An aspartate on a target helix is the residue to watch here. It lies in an acidic stretch, and the starting binder meets it with an arginine, a proline and a phenylalanine. The target is a core-binding (CB) domain-containing protein from Catenulispora, and the binder is a nanobody, a single antibody domain that makes contact mainly through three loops, CDR1 to CDR3.

Target sequence: MTATPRPGPATESSGARTADLLDFLDFARAAGLLTQSSAAAYRLGASRILSALPEHATEDLSVLNPDHAIAVFEAAENSESVSRATRRQYAGSFRKALHLFCSYMAEPERWHARAEQGAAPGWTPACDGGLDLEIPLPRKRSMRLHLPADLTANDARLIRRNVSNYLAAITPAAPGANED

Starting nanobody sequence: QVQLVESGGGLVQAGGSLRLSCAASGRTFSDYRMGWFRQAPGKEREIVGAIGRSGYPLYYADSVRGRVTISRDYAQNTVYLQMNSLKPEDTAVYYCAATNSDVSFFDGGFESYDYWGQGTQVTVSS

A model of the two together, with the target as the first chain:
Amino acid sequence: MTATPRPGPATESSGARTADLLDFLDFARAAGLLTQSSAAAYRLGASRILSALPEHATEDLSVLNPDHAIAVFEAAENSESVSRATRRQYAGSFRKALHLFCSYMAEPERWHARAEQGAAPGWTPACDGGLDLEIPLPRKRSMRLHLPADLTANDARLIRRNVSNYLAAITPAAPGANED
Amino acid sequence: QVQLVESGGGLVQAGGSLRLSCAASGRTFSDYRMGWFRQAPGKEREIVGAIGRSGYPLYYADSVRGRVTISRDYAQNTVYLQMNSLKPEDTAVYYCAATNSDVSFFDGGFESYDYWGQGTQVTVSS
């Protein structure tokens, strides 16, 4: 049987709209990939920023320039009714929402696979087709790494060698480690 | 504003497969999020799964997860429910539903959906 489920192509429909971003945030909340509070903040920020744009500018969020959208919001009369701190919070939440949604639009299957696995460590697809990796560290810290798309085995060896060399250069050596 | 007509129901043996179709008529099929529901005799209507406007996001109830797939065809204005590994407990009337509101449609109850089809009977024999 050759019936492969296809992710919903946007053939006769326009591109990804505001409603699609909001649906994604609801999915991510329901799947446990976002907390209720983060999803609510992202939903509010995205709605406030995007509502300042003309309707045609939000017909395909995959090509939306977030800096431009935020600038239009900041210039709008409605933005003057909220504090500067609140406007910054809306902008930050919008950038996070759009970044996650861009990643989702690029590879929705990866997001759904992660939802089925529960809180899998660290891997999310990136907007550019690459991967974002989070490595947890002690004391509630983390390291984040962006890997480009199309990594080759040679690229991986180069990355490993350079990261190892850099870490060695910035951390104290154990006694005797540098003698060779 | 949108009319929904289900088809593809029938009698099938346990372990078999069945594909239900939901044809939508009206001008704005691509504006709707779609859901499949079912109602067994004596029970309340329950969600089977849902699909967003773009074909994503997808939601499946725990009782059917891994056994069903929802897809949509924008050229034919149709939503499908592919059901595999059918069990007698899957016997029910299956309903297609749609909403274009921004309320939480995802994993919600039937009250989140504004438009409904007439239903199609699926009977799974032992």
């Amino acid at each position: 049987m050759t019936a492969t489920p296809r992710p919903g192509p946007a053939t006769e429909s326009s591109g990804a709209r505001t409603a699609d971003l909001l649906d994604f945030l609801d999915f991510a909340r329901a799947a446990g990939l976002l907390t209720q509070s983060s999803a609510a903040a992202y939903r509010l920020g995205a709605s406030r920023i995007l509502s300042a744009l003309p309707e045609h500018a939000t017909e395909d969020l995959s090509v939306l320039n977030p800096d431009h959208a935020i600038a239009v919001f900041e210039a709008a009369e409605n933005s003057e009714s909220v504090s500067r701190a609140t406007r910054r919070q809306y902008a930050g939440s919008f950038r996070k929402a759009l970044h996650l949604f861009c990643s989702y639009m690029a590879e929705p299957e990866r997001w759904h696979a992660r939802a089925e696995q529960g809180a899998a460590p660290g891997w999310t697809p990136a907007c550019d087709g690459g991967l974002d990796l989070e490595i947890p560290l002690p004391r509630k810290r983390s390291m984040r790494l962006h890997l480009p798309a199309d990594l080759t085995a040679n690229d991986a060896r180069l990355i490993r060698r350079n990261v190892s060399n850099y870490l060695a250069a910035i951390t104290p050596a154990a006694p005797g480690a540098n003698e060779d | 504003q949108v009319q929904l007509v289900e088809s593809g129901g029938g009698l099938v043996q346990a372990g078999g497969s069945l594909r239900l179709s939901c044809a939508a008529s009206g001008r704005t099929f691509s504006d709707y999020r779609m859901g499949w529901f079912r109602q067994a005799p004596g029970k309340e209507r329950e969600i089977v799964g849902a699909i967003g406007r773009s074909g994503y996001p997808l939601y499946y109830a725990d009782s059917v997860r891994g056994r069903v797939t929802i897809s949509r065809d924008y050229a034919q204005n149709t939503v499908y429910l592919q059901m595999n590994s059918l069990k007698p407990e899957d016997t029910a009337v299956y309903y297609c539903a749609a909403t274009n509101s921004d309320v939480s449609f995802f994993d919600g109850g039937f009250e989140s959906y504004d438009y409904w089809g007439q239903g199609t009977q699926v009977t799974v024999s032992s």

Residues are numbered sequentially along each chain. The aspartate is the target's Asp23, with Asp20 and Asp26 close by on the same helix. Facing it are the binder's Arg33 (CDR1), Pro57 (CDR2) and Phe105 (CDR3). The site also has positive charges, Arg17 and Arg29, and a second helix carrying Tyr104, Pro108, Glu109 and His112.

The structures are computed, not measured, and so is every verdict on binding, which rests on how a structure prediction model scored the interface. Each trial changes the current lead, meaning the best design so far.

## Trial 1: p.Tyr56Phe

The binder's Tyr56, in CDR2, rests against the target's Pro7, Tyr104, Pro108 and His112. The mutation removes its hydroxyl and keeps the ring. Assess whether p.Tyr56Phe damages binding to the target.

Prediction: It does; binding suffers badly, and the starting design remains the current lead. The model no longer settles on a reliable placement, so there are no new contacts to read. The lost hydroxyl is the only chemical difference, which suggests that this spot values some polarity, though no hydrogen bond was seen there beforehand.

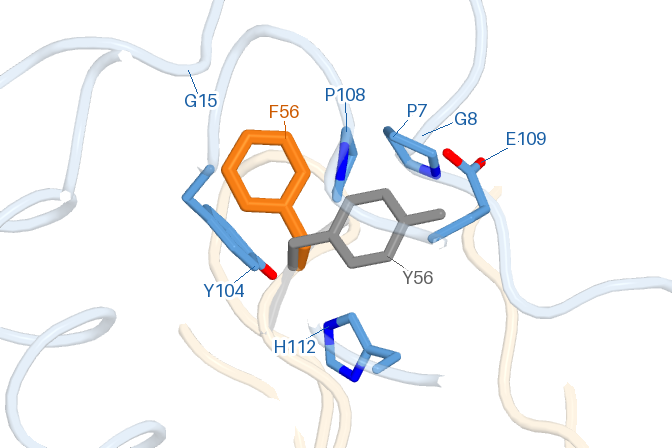
Close-up of p.Tyr56Phe, with the old side chain in gray, the new one in orange and target residues including Tyr104, Pro108 and His112 in blue. Only one of the repeated predictions is pictured each time, with dashes for its possible hydrogen bonds; the text counts only contacts that most of the models share.

## Trial 2: p.Phe105Trp

Phe105, in CDR3, lies against the target's Asp23. Tryptophan is larger, still aromatic, and has a ring NH that can form hydrogen bonds. Could you kindly advise me whether p.Phe105Trp weakens or strengthens the grip of this binder on the target?

Prediction: Strengthens it, and the variant becomes the current lead. Trp105 still lies against Asp23 and now hydrogen-bonds to it as well. The pose shifts, and the binder's Arg33 loses its packing against Asp23 while keeping its salt bridge. A likely reason is that tryptophan offers an acid a polar contact that phenylalanine can't.

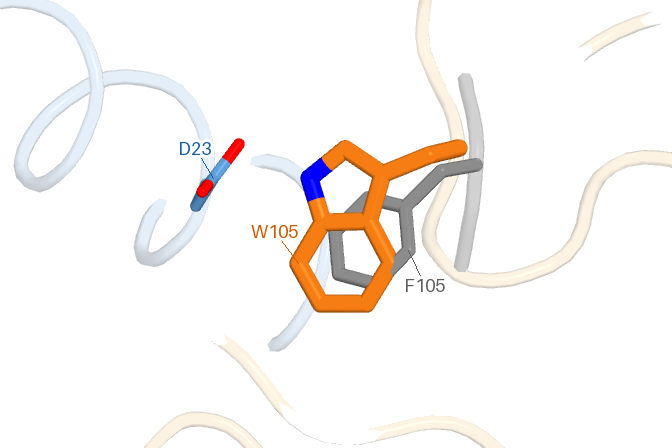
Close-up of p.Phe105Trp beside the target's Asp23.

## Trial 3: p.Ser104Glu

Next door in CDR3, Ser104 makes only slight contact with the target's Asp26 and Arg29. Glutamate brings a longer side chain and a negative charge. If the p.Ser104Glu variant were made, would it lose grip on the target?

Prediction: Yes, its grip would loosen a great deal, so the current lead stays. Glu104 does form a salt bridge with Arg29, but the binder's Asp107 loses its own salt bridge with that same arginine as the pose shifts. Glu104 also sits near Asp26, another negative charge. The likely result is one salt bridge traded for another, with repulsion added.

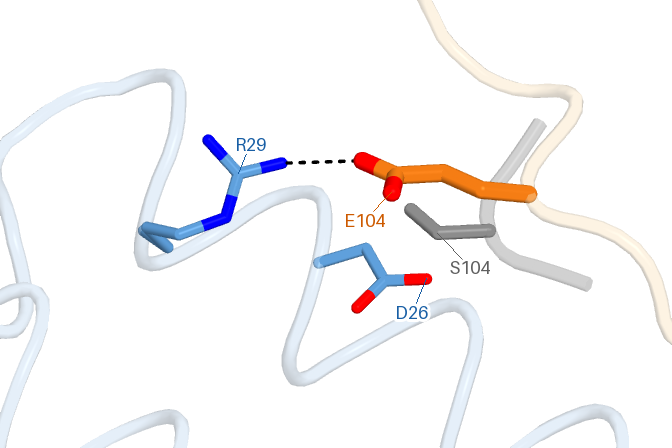
Close-up of p.Ser104Glu with the target's Asp26 and Arg29.

## Trial 4: p.Ser112Asp

Ser112 is also in CDR3 but has no steady contact with the target. The mutation places a negative charge there. Assess whether p.Ser112Asp damages binding to the target.

Prediction: It does; binding drops sharply, and the current lead is unchanged. Asp112 touches nothing on the target either, yet the pose shifts around it. The binder's Arg53 swaps its salt bridge with Asp20 for one with Asp23, and Trp105 no longer lies against Asp23. With gains and losses on both sides, the contacts don't explain so large a fall.

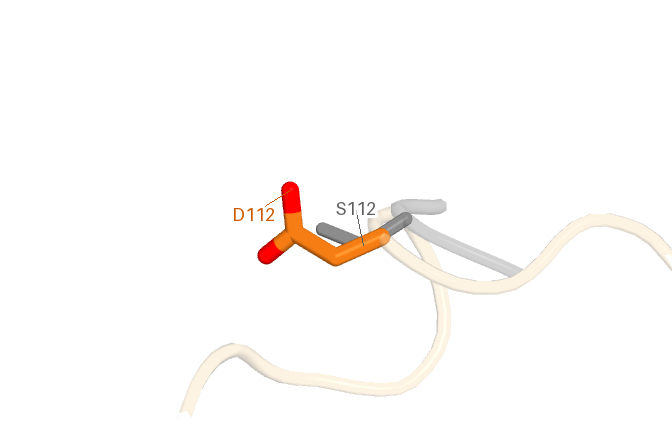
Close-up of p.Ser112Asp, where no target residue is close enough to be drawn.

## Trial 5: p.Arg33Ile

Arg33, in CDR1, holds the target's Asp23 through a salt bridge. Isoleucine is greasy and uncharged. Could you kindly advise me whether p.Arg33Ile weakens or strengthens the grip of this binder on the target?

Prediction: Weakens it, by a wide margin, and the current lead holds. The model finds no placement it trusts, so Ile33 has no contacts to report. The plain inference is that an acid loses its positive partner and gets a side chain that can't replace it.

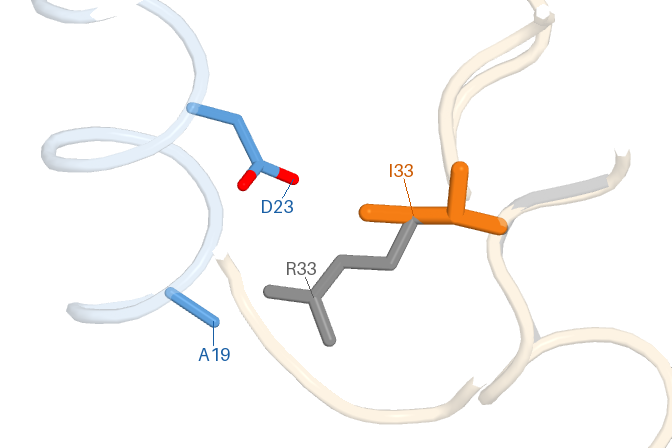
Close-up of p.Arg33Ile laid onto the earlier design's pose, with the target's Ala19 and Asp23.

## Trial 6: p.Tyr56Phe, on the newer lead

This mutation was tried on the starting design; now it is made alongside Trp105. Tyr56 currently rests against the target's Tyr104, Pro108 and His112. If the p.Tyr56Phe variant were made, would it lose grip on the target?

Prediction: Yes, its grip would loosen, though less drastically than on the starting design. The current lead stays. Phe56 keeps all three neighbors and adds Pro7, while the binder's Arg53 loses its packing against Arg17. As the ring contacts survive, the missing hydroxyl is again the likeliest culprit, but the contacts don't prove it.

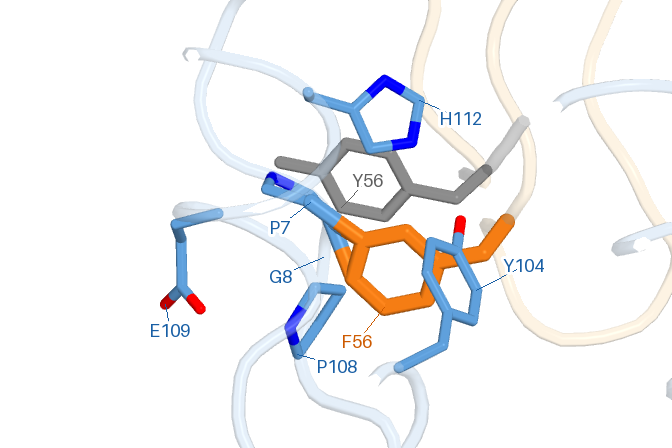
Close-up of p.Tyr56Phe on the newer lead, with target residues including Pro7, Tyr104, Pro108 and His112.

## Trial 7: p.Ser54Phe

Ser54, in CDR2, only grazes the target's Ser13 and Gly15. Phenylalanine would give this spot a large aromatic ring. Assess whether p.Ser54Phe damages binding to the target.

Prediction: It does; binding suffers, and the current lead stays in place. Phe54 actually gains neighbors, resting against Pro9, Ala16, Asp20 and Met105, and the binder's Tyr74 also reaches Pro9. More contact doesn't mean better binding here, and the contact list doesn't say why.

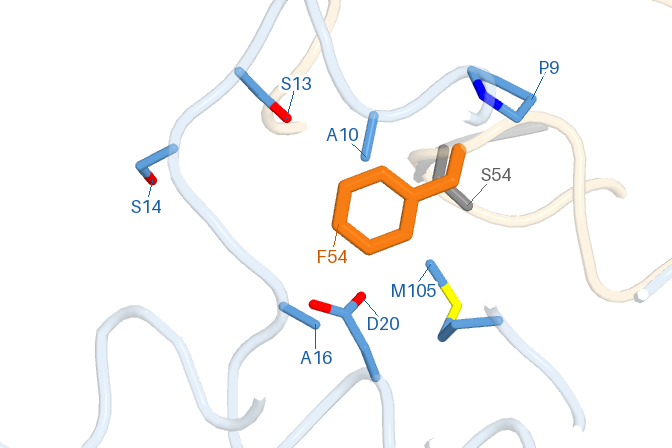
Close-up of p.Ser54Phe with target residues including Pro9, Ala16, Asp20 and Met105.

## Trial 8: p.Asp107Tyr

Asp107, in CDR3, forms a salt bridge with the target's Arg29. Tyrosine is bulkier and carries no charge. Could you kindly advise me whether p.Asp107Tyr weakens or strengthens the grip of this binder on the target?

Prediction: Weakens it severely, leaving the current lead as it was. No dependable pose emerges, so any new contacts are unknown. The likely cost is the negative charge that answered Arg29.

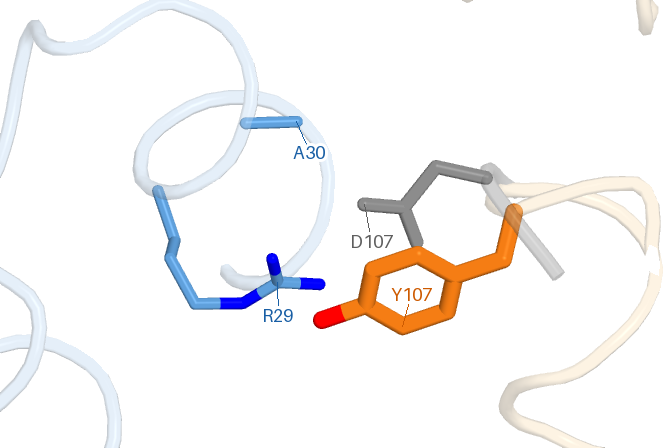
Close-up of p.Asp107Tyr laid onto the earlier design's pose, with the target's Arg29 and Ala30.

## Trial 9: p.Tyr56Arg

Back at position 56, Tyr56 rests against the target's Tyr104, Pro108 and His112, with the acidic Glu109 on the same helix. Arginine gives up the ring for a long, positively charged side chain. If the p.Tyr56Arg variant were made, would it lose grip on the target?

Prediction: No, its grip would tighten, and this variant becomes the current lead. Arg56 keeps Pro108 and His112, gives up Tyr104 and gains a salt bridge with Glu109, the likeliest source of the benefit. The pose also shifts: Arg33 adds a salt bridge with Asp26 but comes near the target's Arg43, while Arg53 loses its salt bridge with Asp20.

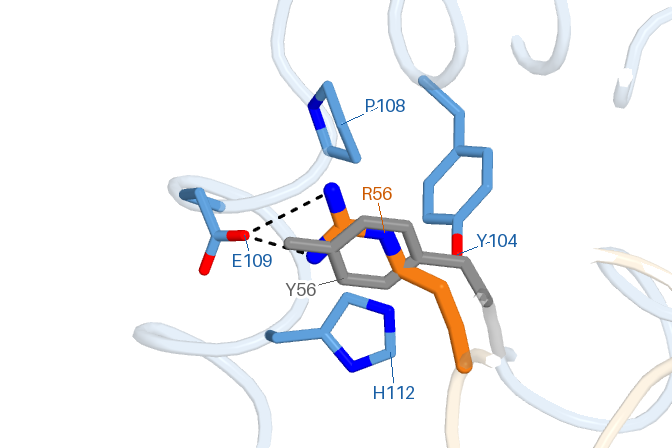
Close-up of p.Tyr56Arg with the target's Tyr104, Pro108, Glu109 and His112.

## Trial 10: p.Ser104Pro

In the new pose, Ser104 hydrogen-bonds to the target's Asp26 and rests against Arg43. Proline is rigid and has no polar group on its side chain. Assess whether p.Ser104Pro damages binding to the target.

Prediction: It does; binding falls steeply, and the current lead carries on. The model offers no trustworthy pose for Pro104. A side chain that can't hydrogen-bond to Asp26 is a reasonable explanation, and proline's stiffness may add to the harm.

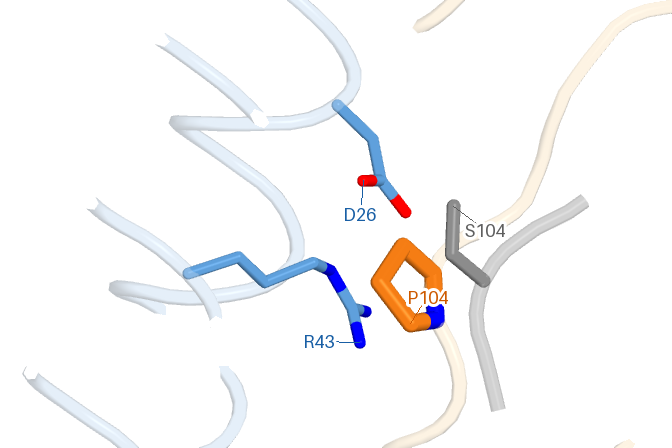
Close-up of p.Ser104Pro laid onto the earlier design's pose, with the target's Asp26 and Arg43.

## Trial 11: p.Arg56Asn

Arg56 now has its salt bridge with the target's Glu109 and rests against Pro108 and His112. Asparagine is polar but shorter and uncharged. Could you kindly advise me whether p.Arg56Asn weakens or strengthens the grip of this binder on the target?

Prediction: Weakens it, so Arg56 stays in the current lead. Asn56 hydrogen-bonds to Tyr104, and the binder's Ser54 gains a hydrogen bond to Asp20. These apparently don't make up for the lost salt bridge, which needs a charge that asparagine lacks.

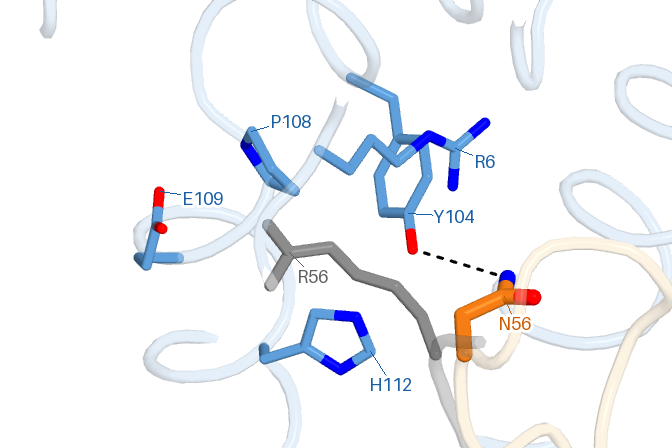
Close-up of p.Arg56Asn with target residues including Tyr104, Pro108, Glu109 and His112.

## Trial 12: p.Arg33Gln

Arg33 now forms salt bridges with both Asp23 and Asp26 of the target, despite lying near the positive Arg43. Glutamine stays polar but drops the charge. If the p.Arg33Gln variant were made, would it lose grip on the target?

Prediction: Yes, its grip would loosen dramatically, and the current lead is kept. No reliable pose is found. Polarity alone seems not to be enough opposite these acids; the positive charge appears to matter.

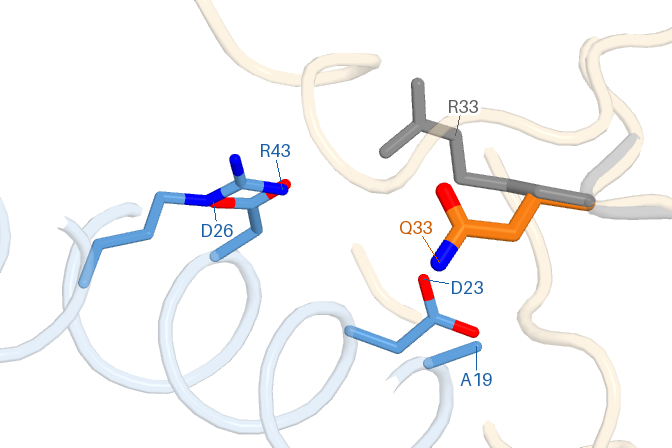
Close-up of p.Arg33Gln laid onto the earlier design's pose, with the target's Ala19, Asp23, Asp26 and Arg43.

## Trial 13: p.Arg56Lys

Arg56 still pairs with the target's Glu109 and touches Pro108 and His112. Lysine keeps the positive charge in a different side chain. Assess whether p.Arg56Lys damages binding to the target.

Prediction: It doesn't; binding is about the same. With no gain to carry forward, the current lead keeps Arg56. Lys56 holds the salt bridge with Glu109 and the contact with Pro108, losing only His112. That fits the idea that positive charge is what counts most here.

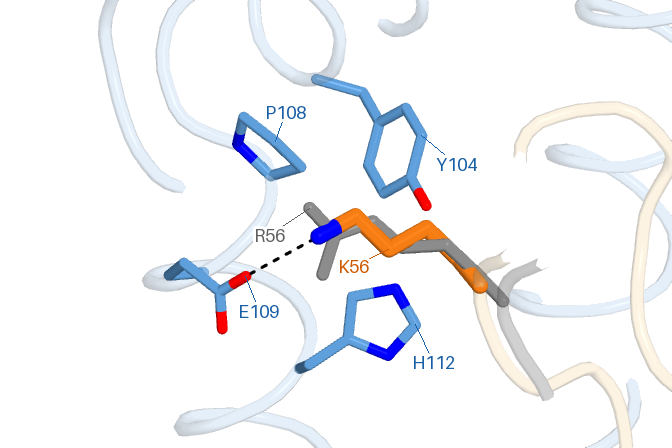
Close-up of p.Arg56Lys with the target's Tyr104, Pro108, Glu109 and His112.

## Trial 14: p.Arg33Ala

Arg33 is tested again, with its salt bridges to the target's Asp23 and Asp26 in place. Alanine cuts the side chain to a stub. Could you kindly advise me whether p.Arg33Ala weakens or strengthens the grip of this binder on the target?

Prediction: Weakens it, and heavily; the current lead doesn't change. Once more the model can't place the binder with any assurance. Removing the charge also removes its nearness to Arg43, but any relief there is evidently outweighed, probably by the loss of the acid-pairing arginine.

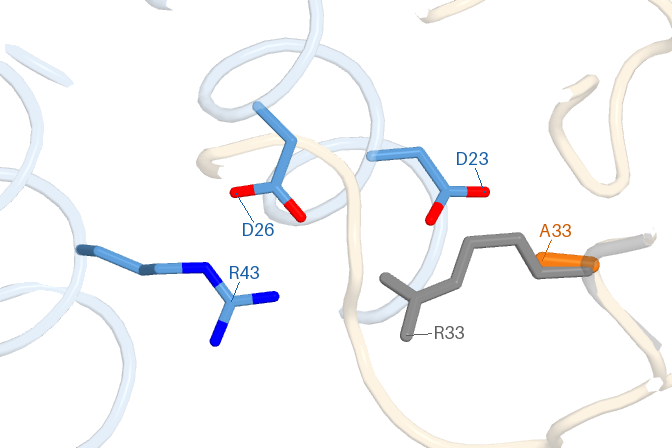
Close-up of p.Arg33Ala laid onto the earlier design's pose, with the target's Asp23, Asp26 and Arg43.

## Trial 15: p.Ser54Asn

Ser54 has only light contact with the target's Ser13, Gly15 and Asp20. Asparagine is somewhat larger and still polar. If the p.Ser54Asn variant were made, would it lose grip on the target?

Prediction: No, its grip would tighten, and this variant becomes the current lead. Asn54 keeps the same light contacts and adds a faint one with Tyr104, while Arg33 loses its salt bridge with Asp26. On paper that is hardly a gain, so the contacts leave the improvement unexplained.

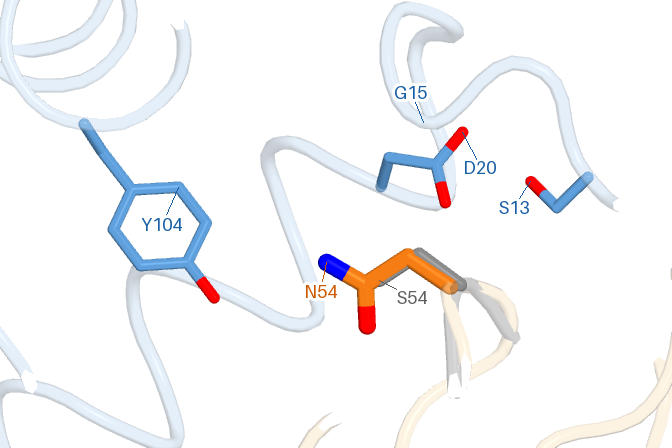
Close-up of p.Ser54Asn with the target's Ser13, Gly15, Asp20 and Tyr104.

## Trial 16: p.Ser104Val

Ser104 hydrogen-bonds to the target's Asp26 and rests against Arg43. Valine is slightly bulkier and has no polar group on its side chain. Assess whether p.Ser104Val damages binding to the target.

Prediction: It does; binding collapses, and the current lead stands. No pose can be relied on. The likely reason is that valine can't keep the hydrogen bond to Asp26.

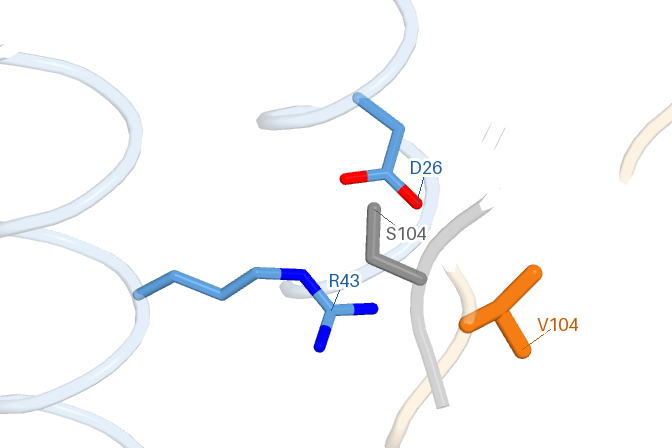
Close-up of p.Ser104Val laid onto the earlier design's pose, with the target's Asp26 and Arg43.

## The best design

The best design overall is the lead from trial 15, which carries p.Ser54Asn + p.Tyr56Arg + p.Phe105Trp. It is predicted to bind far better than the starting nanobody.

Final nanobody sequence: QVQLVESGGGLVQAGGSLRLSCAASGRTFSDYRMGWFRQAPGKEREIVGAIGRNGRPLYYADSVRGRVTISRDYAQNTVYLQMNSLKPEDTAVYYCAATNSDVSWFDGGFESYDYWGQGTQVTVSS

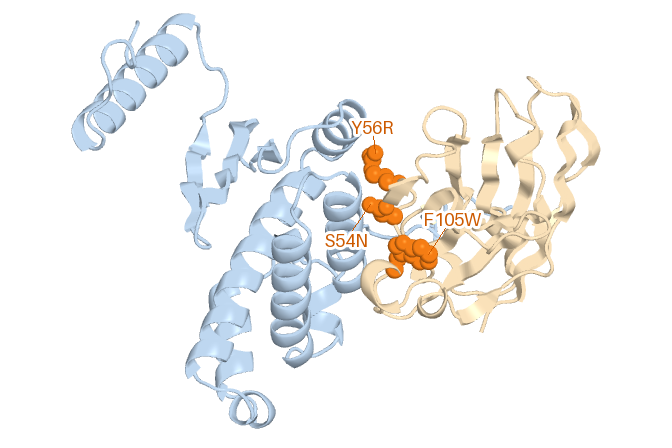
The whole final complex, with the target in pale blue, the binder in pale orange and the side chains that differ from the start as orange spheres.

## What this target wants from a binder

The predictions favor matching charge with charge. Opposite Glu109, position 56 does best with a positive side chain: arginine and lysine come out level, asparagine falls behind arginine, and phenylalanine falls behind tyrosine.

Position 33 favors arginine, since isoleucine, glutamine and alanine all fail badly. Its role is less settled than that suggests, because in the final model its clearest neighbor is the target's Arg43, while Arg53 forms the salt bridge with Asp23. Position 107 seems to need its aspartate near Arg29, though only tyrosine was tried.

Position 104 favors a small, polar serine beside Asp26. Glutamate, proline and valine are all strongly disfavored. At position 105, tryptophan beats phenylalanine, yet its contact with Asp23 isn't among the confident ones in the final model, so the reason is open. Position 54 prefers asparagine to serine and does poorly with phenylalanine, for reasons the contacts don't show.

What to avoid is uncharged replacements for the arginine at 33, a negative charge at 104 or 112, and bulk added at 54 merely to gain contact.